The starting design is an 81-residue minibinder for which the calculation finds no well-defined placement on its target, a HEAT repeat domain-containing protein from Clostridia. All structures and binding effects here are computed, not measured, and may be mistaken.

Target sequence: MQEPQNINELIRLMKNGRNESERIAAALDLGNFKSKEVVKALVEQLCIETSRAVQESIVSSLIKIGNENVAELAVELLKSDDAYLRNVGVEILATIGDSALEVFERMIMHPDKDVRQLVVNAIGEGQLKEAVMILRKVVEEDEEENVVAAAVEYLGEIGGSDEDKKAIKQALNRFSSPFFQYVGEVALKKLGG

Starting design: MEVFNEEVIAQVKELREKMEAGTVTREDIRSLAESIKEKGKGSPSLQVLRKKRLDVLDNNITANLGLAVDFVLLQYDKAKQ

In silico complex, binder last:
Amino acid sequence: MQEPQNINELIRLMKNGRNESERIAAALDLGNFKSKEVVKALVEQLCIETSRAVQESIVSSLIKIGNENVAELAVELLKSDDAYLRNVGVEILATIGDSALEVFERMIMHPDKDVRQLVVNAIGEGQLKEAVMILRKVVEEDEEENVVAAAVEYLGEIGGSDEDKKAIKQALNRFSSPFFQYVGEVALKKLGG
Amino acid sequence: MEVFNEEVIAQVKELREKMEAGTVTREDIRSLAESIKEKGKGSPSLQVLRKKRLDVLDNNITANLGLAVDFVLLQYDKAKQ
């Protein structure tokens, strides 16, 4: 029922409001709209905002919207040089869960290993049992030891099938470092096996 | 041969206790990462902890950080035998 002019005014207030209270209020009100334009504006402001309180209000609104547009744009946060923004991206994706599943499936094939690592972390942090098969695919196919190690760790926490155990055992043959061997052994023990 | 600085190991043990108590701070993480950078060069296990867990993600510190801490302490115990 909200008119486009109301949305545009809220976006302007969030971006240009004189004080934190104005920007916080605008950011929270924008969480009532699910359009791609609103999600894009929230993420753009999150990336340049200097007030942590405003940033947290933006994150709250993105989680409240919680749709596939939020998932698509939260991926951009995972690419940030700013650790806070990367962590927020993981939090959003972990929290919105099911709306991010198609993004997770695509992003575990991303060329940047650090992005793949953060996607694995989002699945694990969210305890997303619906994404167990995605973790298994990473364990079976990813070539980066650290990405596979993270996927093995989380598979040990949220998995449980014979296929999960088999994937971990095969990964132990692919990577020989003492840390990876330790990670695999702990995960198998958690899974009974 | 892996070499462990005892002061750094004491910090790792303290971090483990804070993780169990839920009292880990960002300063704890930064301080340990710096100590490992300066005093942990002879320990691949400490470098794994610093580079893969401490330098990257403040909010992911509790996620899987415990396995890296436990691994370091296991390797330290083995080196003392």

Each variant is compared with the baseline, the best design up to that point. Mutations are always in the binder.

D55L, in helix 3, makes predicted binding much stronger. The binder now settles into a defined position, although L55 itself makes no persistent contact with the target. The benefit is therefore probably indirect: leucine suits a helix better than aspartate and may steady this part of the fold. D55L is carried forward as the baseline.

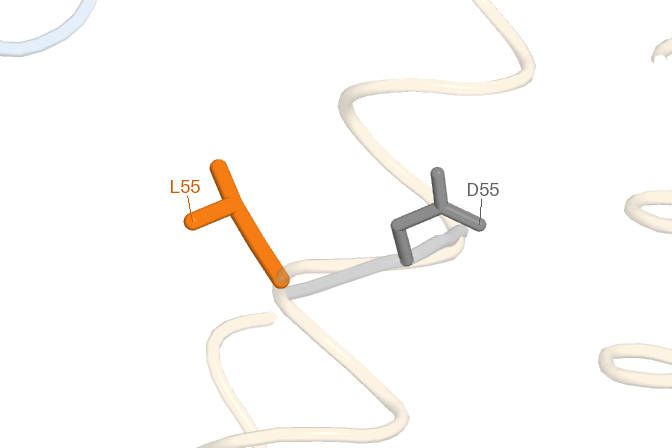
D55L with the earlier binder superimposed, old side chain in gray and new in orange; target residues, blue in these close-ups, are too distant to appear. Dashes in these pictures mark polar contacts in a single prediction; the discussion ignores those that don't recur across predictions.

L15F, in helix 1, is strongly disfavored by the calculation. L15 has no regular contact with the target, yet with phenylalanine the complex loses its defined arrangement. The contacts do not explain this, though the larger ring may disturb the binder's own packing.

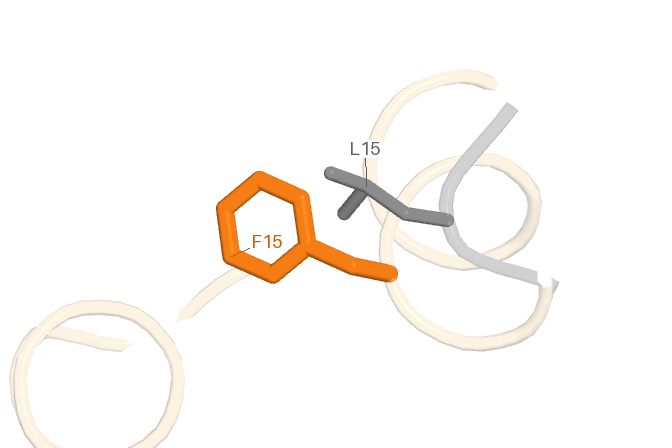
L15F, with no target residue near enough to draw.

With V48Y, predicted binding is much weaker. V48, in helix 3, rests against the target's F179, whereas the tyrosine variant cannot be placed reliably. A long, rigid side chain with a polar tip may not fit where the small hydrophobic one sits.

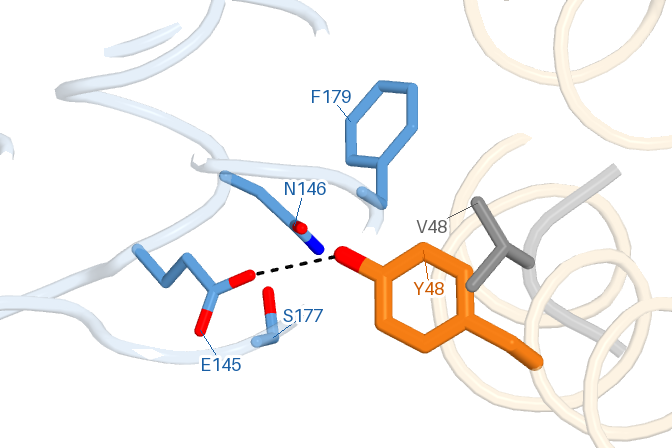
V48Y beside target residues E145, N146, S177 and F179.

V48L leaves predicted binding about the same. Leucine keeps the contact with the target's F179, while binder N64 loses its hydrogen bond to the backbone of target A150. Position 48 appears to accept a modestly larger aliphatic group without profiting from it, and the baseline keeps valine.

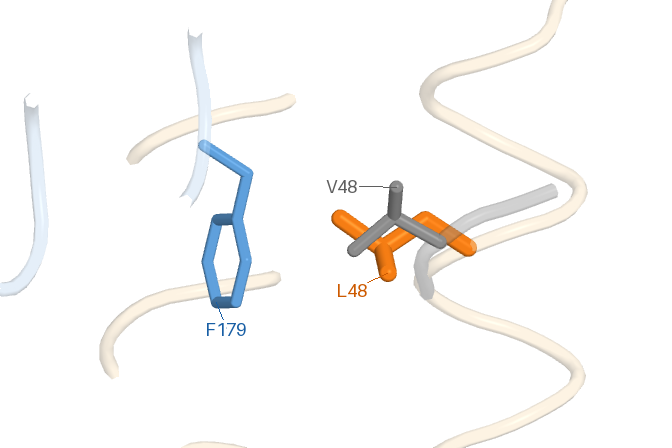
V48L beside target residue F179.

I61L, in the loop between helices 3 and 4, sharply weakens predicted binding. I61 lies against the target's Q117, L118 and N121, and leucine retains only N121. These side chains are equal in size and similarly hydrophobic, so the difference probably lies in shape: isoleucine branches closer to the backbone.

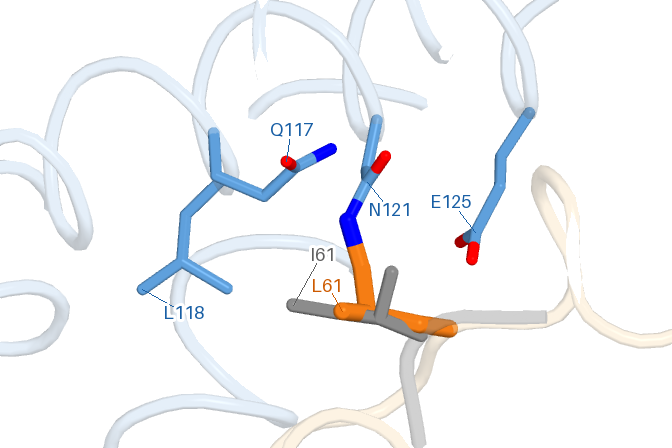
I61L with target residues Q117, L118, N121 and E125.

The calculation heavily disfavors D70V, in helix 4. D70 lies against the target's Y182, and with valine the binder has no dependable placement. Valine removes a charge and is an indifferent helix former, but which change matters is unclear.

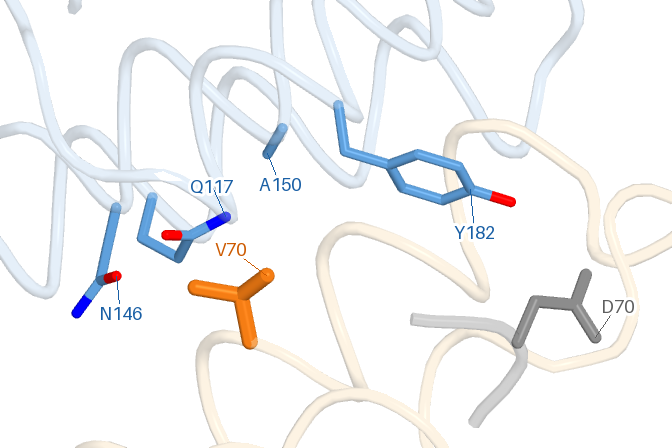
D70V superimposed on the baseline complex, with target residues Q117, N146, A150 and Y182.

R53A, in helix 3, gives much stronger predicted binding. Neither arginine nor alanine holds a lasting contact with the target, so the contacts offer no direct explanation. Alanine favors helices, and removing a long, charged side chain may ease crowding or repulsion within a stretch rich in lysine and arginine. The baseline becomes D55L+R53A.

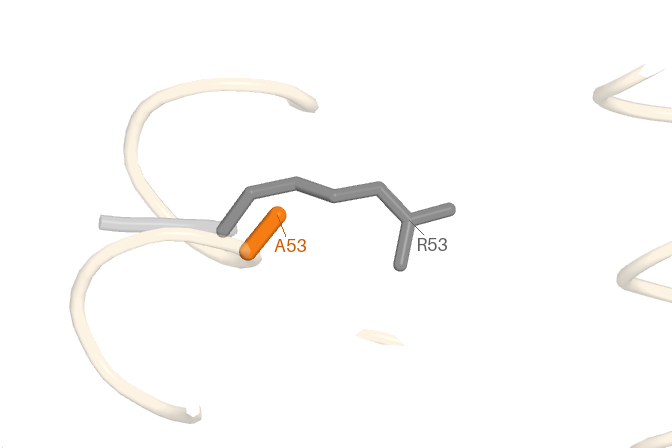
R53A, with no target residue within drawing range.

For D70Y, predicted binding is far weaker. Tyrosine could in principle stack with the target's Y182, which the aspartate touches, but the variant has no settled position on the target. Since valine has the same effect, the position may need a small polar or negatively charged group.

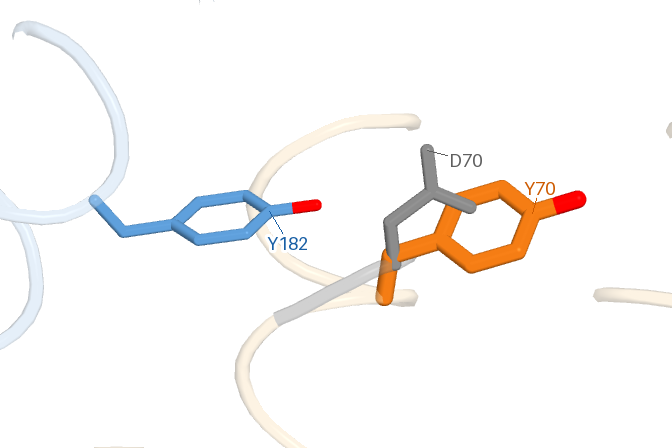
D70Y beside target residue Y182.

T62I, in the loop, is disfavored by a wide margin. T62 hydrogen bonds to the target's E125, while isoleucine has no hydroxyl to offer and makes no stable target contact. Binder N64 also loses its hydrogen bonds to the backbone of target A149 and A150. The threonine plausibly helps hold the surrounding loop in place.

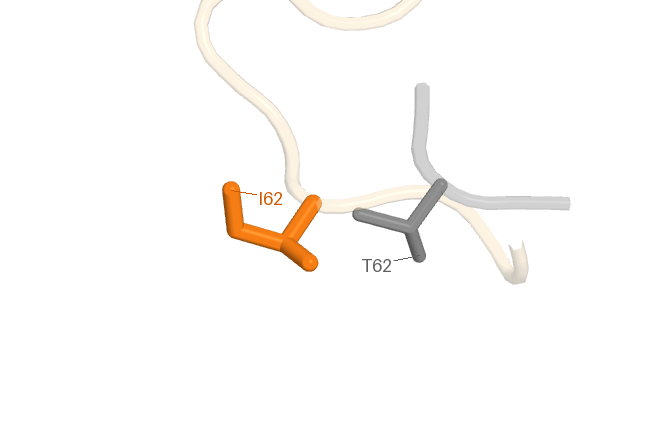
T62I with the earlier binder superimposed and no target residue close enough to show.

I61L, now on the D55L+R53A baseline, again makes predicted binding much weaker. Leucine touches the target's N121 and E125 but gives up Q117 and L118. Binder K52 loses its hydrogen bond to target N146, and binder A63 no longer rests on target A150 and Y154. A small change of shape seems to shift the binder well beyond the mutated residue.

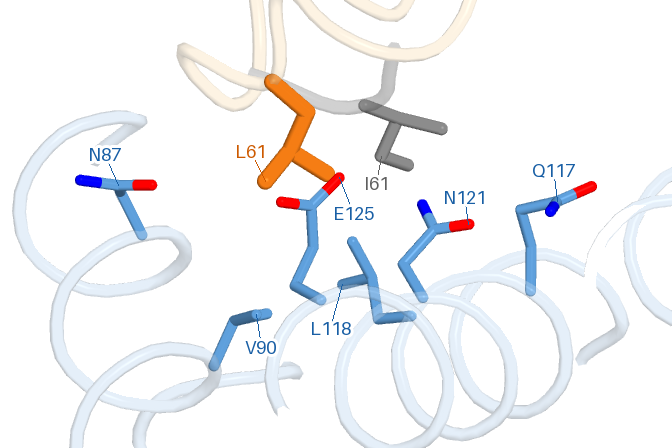
I61L among target residues N87, V90, Q117, L118, N121 and E125.

Predicted binding falls steeply with L67F, in helix 4. Phenylalanine touches the same target residues as leucine: E153, F179, Y182, V183 and V186. The losses are in the loop, where binder A63 parts from target A150, and binder N64 loses its packing against target A149 and its hydrogen bond to that backbone. The ring may be too bulky for this largely hydrophobic patch, propping the loop away from the surface.

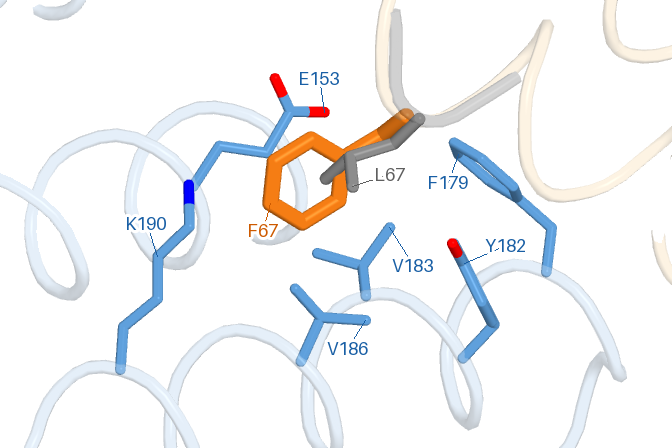
L67F with target residues E153, F179, Y182, V183, V186 and K190.

F71Y, also in helix 4, makes little difference to predicted binding. Tyrosine preserves the ring's contacts with the target's P178, F179 and Y182, so the added hydroxyl seems tolerated. Binder D70 stops touching Y182 at no evident net cost, which suggests that this contact alone does not explain the sensitivity of position 70. The baseline keeps phenylalanine.

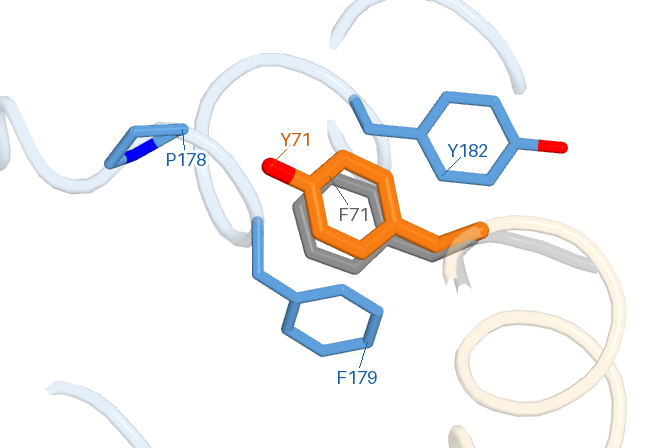
F71Y against target residues P178, F179 and Y182.

A63Y, in the loop, is strongly disfavored. The alanine sits against the target's A150 and Y154, whereas tyrosine contacts N121 instead. Binder N60 gains a contact with target A83, but binder N64 loses its packing against target A149 and its hydrogen bonds to the A149 and A150 backbone. There is probably room for only a small side chain when the loop is closely seated.

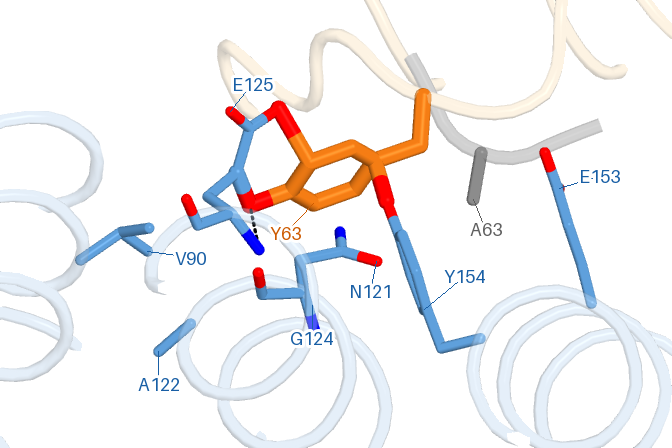
A63Y with nearby target residues including N121, E125, E153 and Y154.

With F71P, predicted binding becomes far weaker. The ring that covers the target's P178, F179 and Y182 is gone, and the calculation no longer settles on a placement. Proline also lacks the backbone NH that a helix uses for hydrogen bonding, so lost packing and a distorted helix 4 could both contribute.

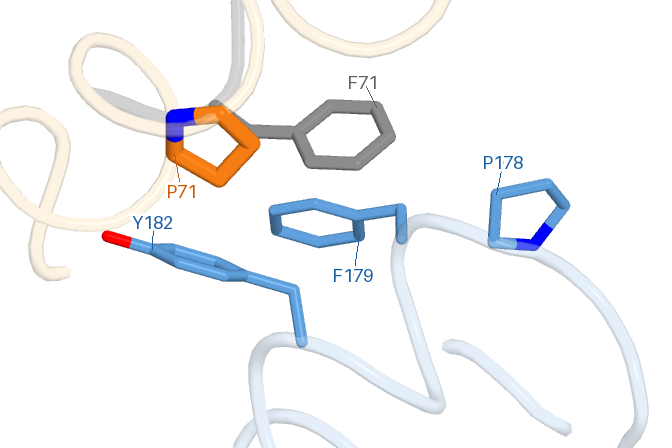
F71P superimposed on the baseline complex, with target residues P178, F179 and Y182.

I61A weakens predicted binding, though less severely than leucine does. Alanine keeps the contact with the target's N121 but loses Q117 and L118. Binder D58 gains a salt bridge to target R86, while hydrogen bonds disappear from binder N59 to R86, from T62 to target E125, and from N64 to the backbone of target A150. Together with the leucine variants, this suggests that isoleucine's particular shape both fills its site and positions its neighbors.

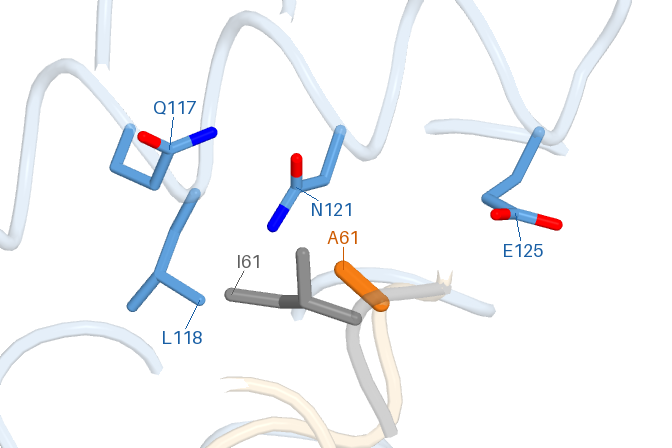
I61A with target residues Q117, L118, N121 and E125.

The best design is D55L+R53A, with a confidently modelled interface and much stronger predicted binding than the start.

Final design: MEVFNEEVIAQVKELREKMEAGTVTREDIRSLAESIKEKGKGSPSLQVLRKKALLVLDNNITANLGLAVDFVLLQYDKAKQ

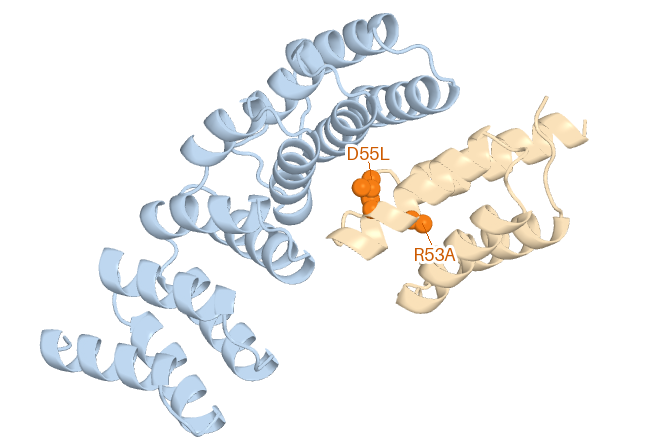
The final complex, with the target in pale blue, the binder in pale orange, and the side chains of A53 and L55 as orange spheres.

On this helical target, the predictions favor a binder that combines hydrophobic packing around the target's F179 and Y182 with a closely fitted loop. In binder helix 4, they favor leucine at 67, an aromatic ring at 71 (phenylalanine or tyrosine), and aspartate at 70 over valine or tyrosine. Binder A68 and L74 add packing against F179 and Y182, respectively, though neither is varied here. From helix 3, valine or leucine at 48 also meets F179, while K52 and N59, also untested, hydrogen bond to the target's N146 and R86.

In the binder's loop, the calculation prefers isoleucine at 61 against target Q117, L118 and N121, a hydroxyl at 62 for target E125, and a small side chain at 63 against target A150 and Y154. Binder N64 hydrogen bonds to the target's E153 and the backbone of A149 and A150, and several disfavored variants loosen its hold on that backbone.

The predictions argue against aromatic bulk at binder positions 15, 48, 63 and 67, proline at 71, and even the seemingly conservative change to leucine at 61. The gains come from replacing charged residues with helix-friendly alanine at 53 and leucine at 55, neither in steady contact with the target, which suggests that supporting the binding surface can matter as much as the contacts themselves.